Engineer: The target is ribosomal RNA large subunit methyltransferase H from Bacteroidota, possibly just one domain of it.

Target sequence: MKCELYFVGKTSDKYLIEGVEIYTKRLSHYLPVNIVIIPPSTLAEAKKVVEEEGRNILSKIKPRDFIVLLDETGQMHTSPELAQKMQKWMVEGYSKLVFVCGGAYGLSPDLKNRANYILSASRFTFTHQMIRLILVEQLYRAMTIIRNESYHHG

Starting minibinder: GEISEDEFEELLDEYARNRDRYSDVDQHAIFFQRKLYELRRSGFNFEEDYDLDSTDGIMYRIFILFLEKNFDGDYDAFLRRLRRLMQ

The two are predicted to dock like this:
């Protein structure tokens, strides 16, 4: 099972870049992880931006992929609950697990219709770039719970 | 100084109602203040060498980088920004 993280546009703040890199490296000890940068749309109208970005994301998704969207309307979980969900998804025979963080204007209806699960990373909405940090931290913590590992280095 | 959790909850309520009024930096400041309360409750020691291999230690390092970028590493300036948002 491999994991892909779809980000619309590059991460721009140094502290977010550093955090995403550290947690993703740690996460890669448990399962293969790849970040896929989706080019942000340059169209003027927000609805058209969301639709173009959604089409681009959908073009990379295969029928046997399990798609988790990050959206404020999704389900919140404690770290143990997210770990239980991920463990279930990893044994259900999907080709890969794909987490999608949308751009500044959010996620298209077509993408929401395709999604297998909608996850809320936080009770409060934050910037779309902060959500990337929240996601990778939560995924790493969930994997440490699944593996029942204490992670300390001397 | 420090901002109590009760004072901060009032800011969170206002933030939830009016998210569009907050800059990216202010949204990130709010996120990190929530994280600092979580770290305190878990017993994280801010004054000793913290374990950068732990999830909490990594998050605290990211907060320090945020302080350096946006407040020249000045924790009191960070607190003053948050208190201004509460007004």
């Amino acid at each position: 099972m491999k994991c892909e993280l779809y980000f619309v546009g590059k991460t721009s703040d140094k502290y977010l870049i550093e955090g995403v890199e550290i947690y993703t490296k740690r996460l890669s000890h448990y399962l293969p992880v790849n970040i896929v940068i989706i080019p942000p749309s340059t169209l003027a109208e927000a609805k058209k931006v969301v639709e173009e970005e959604g089409r681009n994301i959908l073009s990379k998704i295969k029928p046997r992929d399990f798609i988790v969207l990050l959206d404020e309307t999704g389900q919140m979980h404690t770290s143990p609950e997210l770990a239980q969900k991920m463990q279930k998804w990893m044994v259900e025979g999907y080709s890969k697990l794909v987490f999608v963080c949308g751009g500044a204007y959010g996620l298209s209806p077509d993408l929401k219709n395709r999604a297998n699960y909608i996850l809320s990373a936080s009770r409060f909405t934050f910037t779309h770039q902060m959500i990337r940090l929240i996601l990778v931290e939560q995924l790493y913590r969930a994997m440490t719970i699944i593996r029942n590992e204490s992670y300390h280095h001397g | 100084g420090e901002i109590s959790e009760d004072e901060f909850e009032e800011l969170l309520d206002e933030y939830a109602r009016n998210r569009d009024r907050y800059s990216d930096v202010d949204q990130h400041a709010i996120f990190f203040q929530r994280k600092l309360y979580e770290l305190r409750r878990s017993g994280f020691n801010f004054e000793e060498d913290y374990d950068l291999d732990s999830t909490d230690g990594i998050m605290y390092r990211i907060f320090i980088l945020f302080l350096e970028k946006n407040f020249d590493g000045d924790y009191d300036a960070f607190l003053r920004r948050l208190r201004r948002l509460m007004q």

Analyst: All structures and binding effects here are predicted from computer models, not measured.

Engineer: The first trial is Ile62→Thr in the binder's third helix, where isoleucine rests against the target's Tyr15, Gly19 and Leu133. Suppose I say it impairs recognition. True?

Analyst: Not true; predicted recognition improves, and this becomes the working design. Threonine keeps Tyr15 and Leu133 but leaves Gly19, while binder Arg19 loses a salt bridge to target Glu72. A smaller side chain may sit more comfortably against the target's helix.

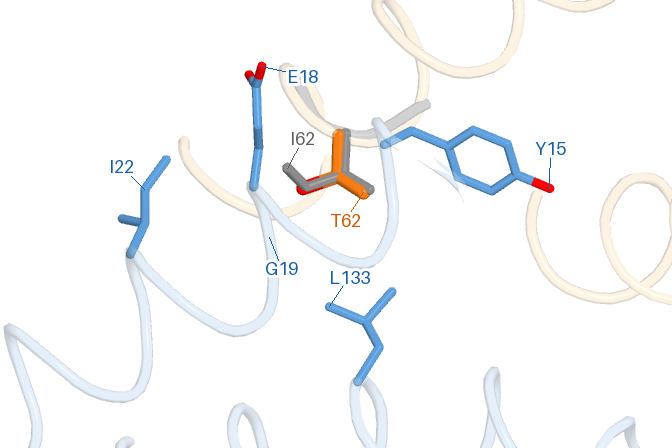
Ile62→Thr, with the old side chain gray, the new one orange, and target residues including Tyr15, Gly19 and Leu133 blue. Dashes in these pictures mark polar contacts in a single prediction; the discussion ignores those that don't recur across predictions.

Engineer: Binder Lys69 forms a salt bridge with target Asp13 and touches target Tyr15. Is Lys69→Arg predicted to bind better or worse?

Analyst: Neither; about the same, so lysine stays. Arginine keeps the Tyr15 contact without the salt bridge, which suggests that the charge pair contributes little.

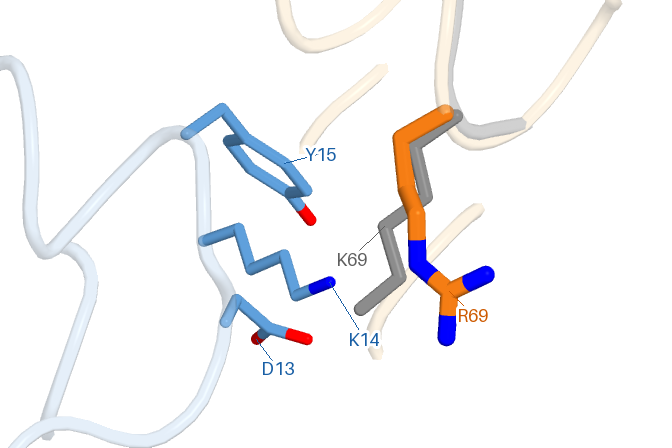
Lys69→Arg beside target Asp13, Lys14 and Tyr15.

Engineer: Arg19, in a binder loop, touches target Thr125 and hydrogen-bonds to the backbone of Thr125 and Phe126. Is Arg19→Lys a predicted improvement?

Analyst: No, a step backward. Lysine still touches Thr125 but makes neither hydrogen bond. Arginine's broad, forked tip probably reaches backbone oxygens that a single amino group cannot.

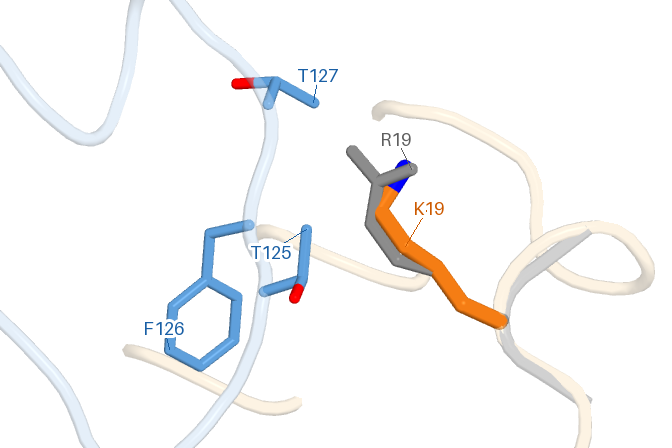
Arg19→Lys beside target Thr125, Phe126 and Thr127.

Engineer: Ile58, in the binder's third helix, lies against target Ile22, Tyr23 and Arg26. My claim is that Ile58→Phe harms recognition. Is it so?

Analyst: It is; predicted recognition suffers badly. No reliable bound arrangement emerges, so there are no new contacts to read. A rigid ring may be too large for the space between these helices.

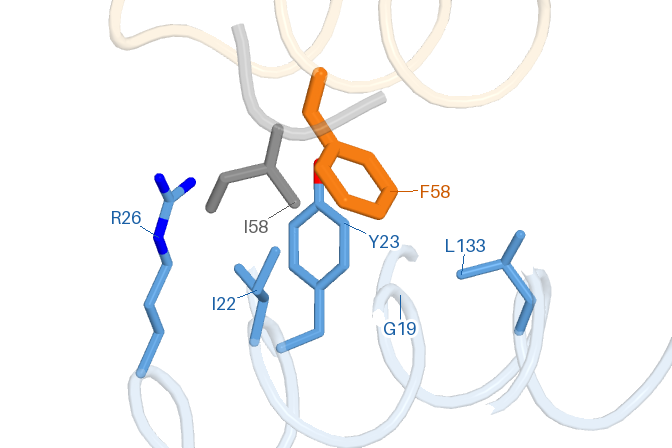
Ile58→Phe with target residues including Ile22, Tyr23 and Arg26.

Engineer: His28, in the binder's second helix, hydrogen-bonds to target Tyr15 and Thr127 and nestles against both and Met130. Would His28→Arg bind better or worse?

Analyst: Far worse, by prediction, and the complex cannot be modelled with confidence. Histidine offers two hydrogen-bonding nitrogens on a compact ring, a geometry that long, charged arginine presumably cannot reproduce.

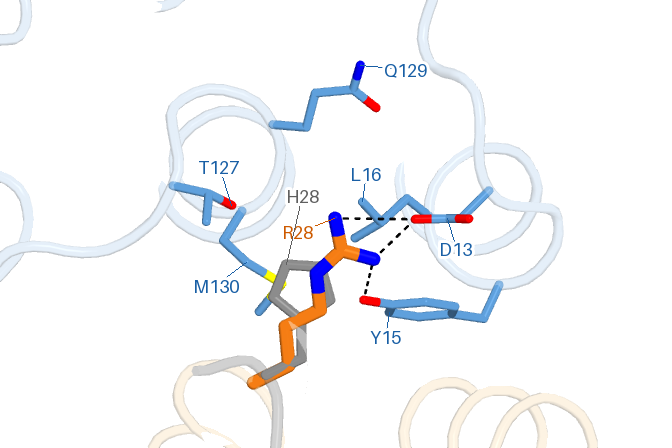
His28→Arg with target residues including Tyr15, Thr127 and Met130.

Engineer: Binder Met59 contacts target Tyr23, Leu133 and Glu137, with a backbone hydrogen bond to Tyr23. Does Met59→Phe improve on the working design?

Analyst: No, it is a large predicted step backward, with no trustworthy placement on the target. Methionine can bend to fit among its neighbours, whereas phenylalanine probably crowds them.

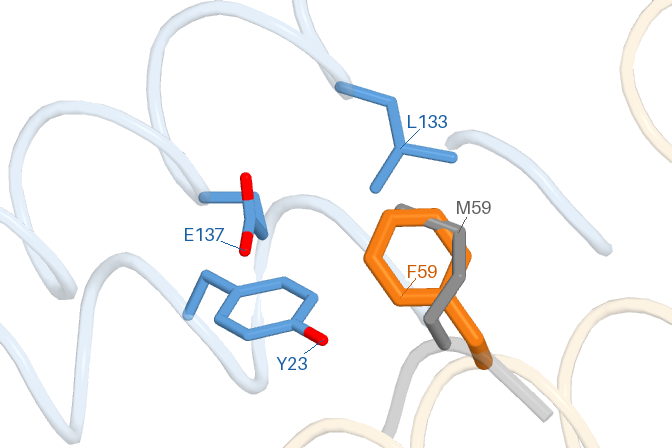
Met59→Phe beside target Tyr23, Leu133 and Glu137.

Engineer: Back to binder Lys69, which pairs with target Asp13 and touches target Tyr15. Lys69→Gln would impair recognition: true or false?

Analyst: False; recognition is predicted to improve, and glutamine joins the working design. It keeps Tyr15 and hydrogen-bonds to both Asp13 and the backbone of target Lys14. With lysine and arginine about equal, a shorter, neutral amide seems to suit this spot better than a positive charge.

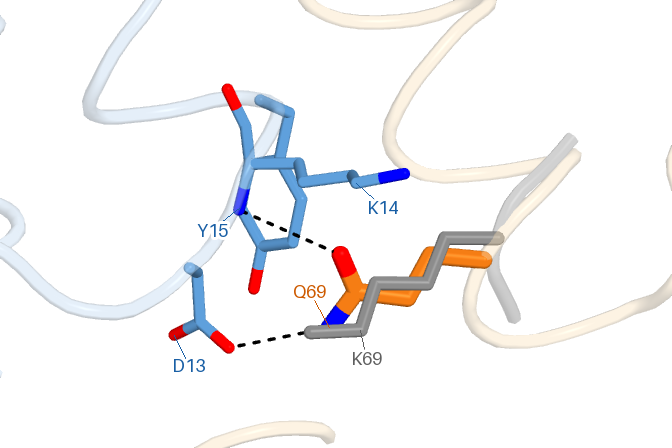
Lys69→Gln beside target Asp13, Lys14 and Tyr15.

Engineer: Phe31, in the binder's second helix, sits against target Phe126, Met130 and Ile134. Which way does Phe31→Tyr move predicted binding?

Analyst: It gets worse, so phenylalanine stays. Tyrosine touches the same residues and binder Phe32 gains target Leu133, but binder Lys35 comes close to the similarly charged target Arg141. That repulsion, or a hydroxyl in oily surroundings, may be the cost.

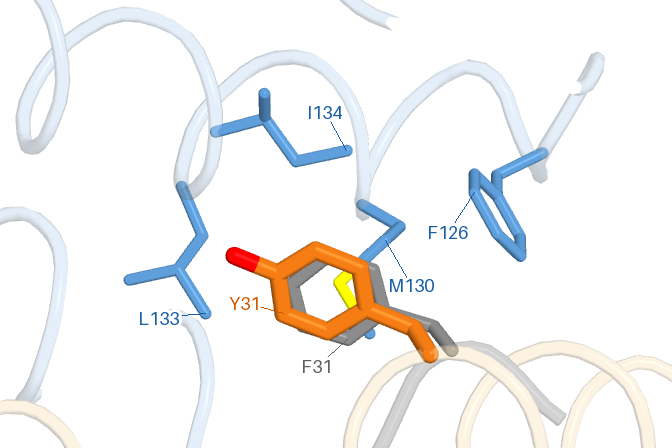
Phe31→Tyr among target Phe126, Met130, Leu133 and Ile134.

Engineer: From that same phenylalanine on the same hydrophobic patch, is Phe31→His an improvement?

Analyst: No, the prediction is a long step backward. The ring keeps its partners, but binder Lys35 again approaches target Arg141, and binder Thr55 loses target Glu137. Both replacements add polarity, so the patch appears to prefer a purely nonpolar ring.

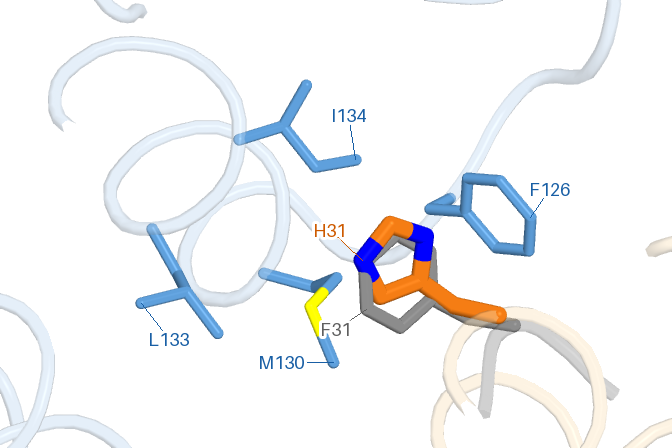
Phe31→His among target Phe126, Met130, Leu133 and Ile134.

Engineer: Leu65, in the binder's third helix, leans on target Tyr15 and Glu18. Say Leu65→Trp impairs recognition. Does that hold?

Analyst: It holds; predicted recognition is much poorer, and no dependable binding mode appears. Tryptophan's double ring is probably too bulky to let the helices meet as before.

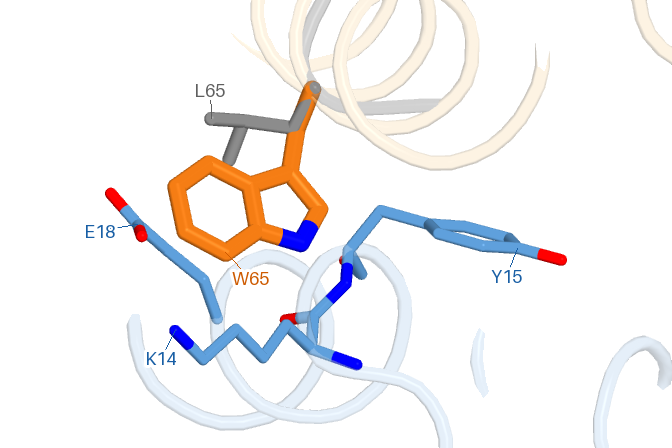
Leu65→Trp laid onto the earlier design's pose, beside target Lys14, Tyr15 and Glu18.

Engineer: On the same helix, binder Arg61 makes a salt bridge with target Glu18. Should Arg61→Tyr bind better or worse?

Analyst: Better, according to the prediction, and it is carried forward. Tyrosine hydrogen-bonds to Glu18 and lays its ring on target Ile22, while binder Leu52 gains a backbone hydrogen bond to target Arg26. Serving both a polar and a hydrophobic neighbour may outweigh the lost salt bridge.

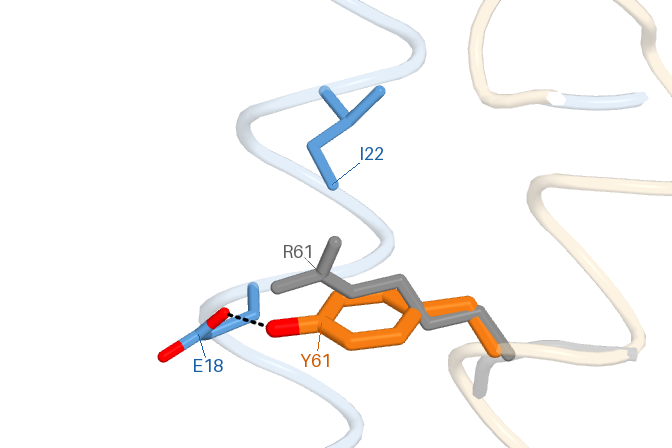
Arg61→Tyr beside target Glu18 and Ile22.

Engineer: Binder Thr55 touches target Tyr23, Glu137, Tyr140 and Arg141, and its backbone hydrogen-bonds to Tyr23. Is Thr55→Ser a predicted gain?

Analyst: No, roughly equal, so threonine remains. Serine keeps the backbone bond and adds hydrogen bonds to Tyr23 and Arg141, but loses packing against Tyr23 and Glu137. The changes plausibly cancel.

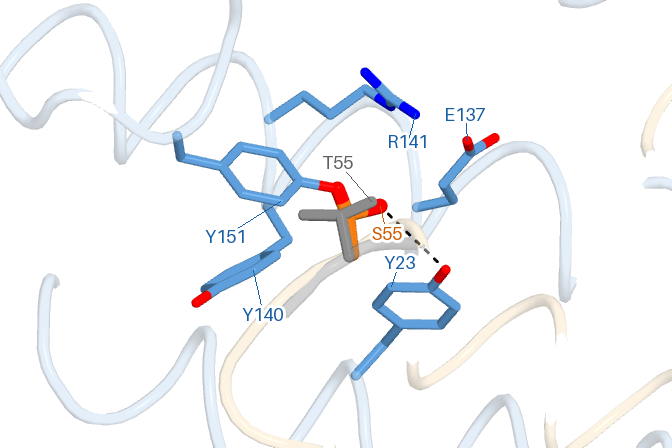
Thr55→Ser with target residues including Tyr23, Glu137, Tyr140 and Arg141.

Engineer: Glu48, in a binder loop, has no lasting contact with the target. Is it true that Glu48→Gly impairs recognition?

Analyst: Not true; predicted recognition stays steady, and glutamate is kept. Glycine makes no lasting contact either, which probably explains the indifference.

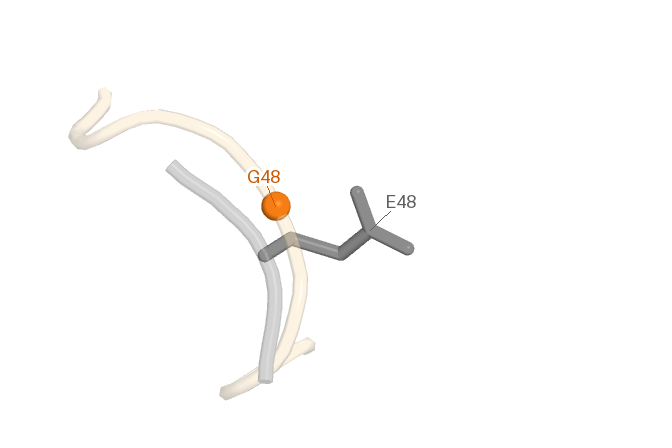
Glu48→Gly, with no target residue near enough to draw.

Engineer: Lys35, in the binder's second helix, only grazes target Glu137. Would Lys35→Arg be better or worse?

Analyst: Neither; predicted binding is similar, and lysine stays. Arginine forms a salt bridge with Glu137 but also sits near target Arg141, so repulsion may offset attraction.

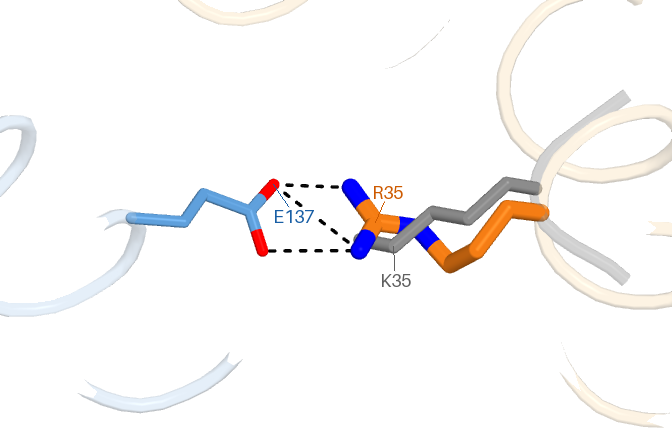
Lys35→Arg beside target Glu137.

Engineer: Binder Phe71, in the third helix, makes no consistent target contact. Does Phe71→Tyr improve on the working design?

Analyst: No, they are predicted to be about level, so it is not adopted. Tyrosine likewise finds no steady partner on the target, leaving its hydroxyl little apparent use.

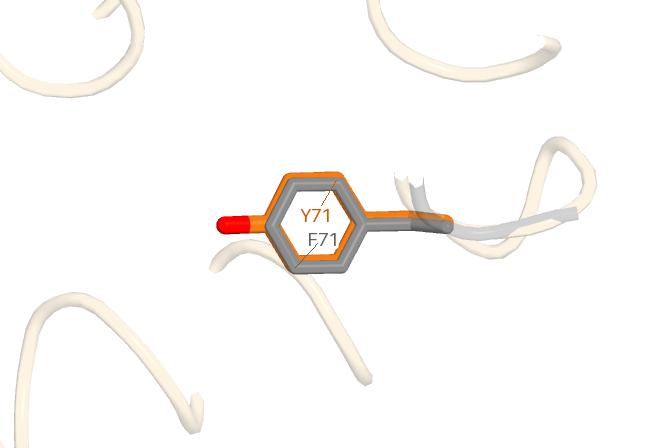
Phe71→Tyr, with no target residue near enough to draw.

Engineer: Phe8, in the binder's first helix, also lacks a steady target contact. Phe8→Leu would hurt recognition. True?

Analyst: Not true; predicted recognition holds, and phenylalanine stays. Leucine is also off the interface. Binder Arg19 picks up a hydrogen bond to the backbone of target Thr125, a bond that comes and goes between models, with no evident benefit here.

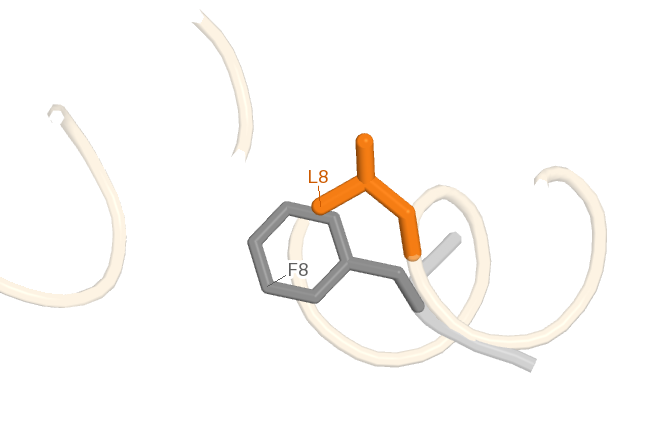
Phe8→Leu, with no target residue near enough to draw.

Engineer: Binder Thr62 now touches only target Tyr15. Is Thr62→Val expected to bind better or worse?

Analyst: About the same, so threonine is retained. Valine is similar in shape and also touches Tyr15. This suggests that the earlier gain over isoleucine came from smaller size rather than from the hydroxyl.

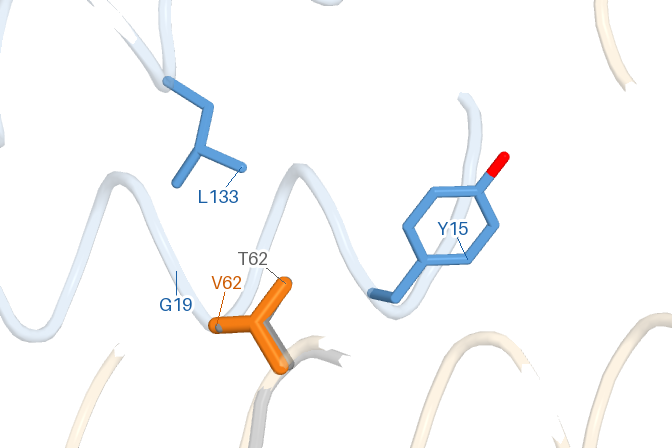
Thr62→Val beside target Tyr15, Gly19 and Leu133.

Engineer: Which design comes out best overall?

Analyst: The one with Arg61→Tyr + Ile62→Thr + Lys69→Gln. It is predicted to bind far better than the starting design, with a confidently modelled interface.

Final sequence: GEISEDEFEELLDEYARNRDRYSDVDQHAIFFQRKLYELRRSGFNFEEDYDLDSTDGIMYYTFILFLEQNFDGDYDAFLRRLRRLMQ

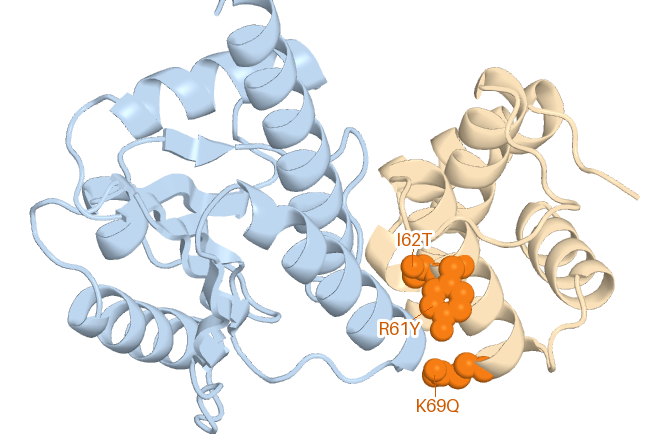
The final complex, with the target pale blue, the binder pale orange, and side chains that differ from the start as orange spheres.

Engineer: What does this target want from a binder?

Analyst: The predictions favor a close fit along the target helix running from Lys14 to Arg26. On the binder, that means moderately sized hydrophobic residues at Ile58, Met59 and Leu65, and a small threonine or valine at 62. Tyr61 and Gln69 outperform the positive residues they replace, apparently by each engaging an acidic target residue and a second partner. Threonine or serine serves at 55.

Around the target's stretch from Phe124 to Ile134, they favor nonpolar Phe31, compact hydrogen-bonding His28, and arginine over lysine at 19. Binder Leu12, Tyr15 and Ala16 cover target Phe124, and binder Asp53 and Asp56 pair with target Arg26 and Arg141, though these positions are untested.

The substitutions tried at binder positions 8, 35, 48 and 71 make little predicted difference. What the predictions disfavor is bulky rings at 58, 59 and 65, arginine at 28, and polar rings at 31.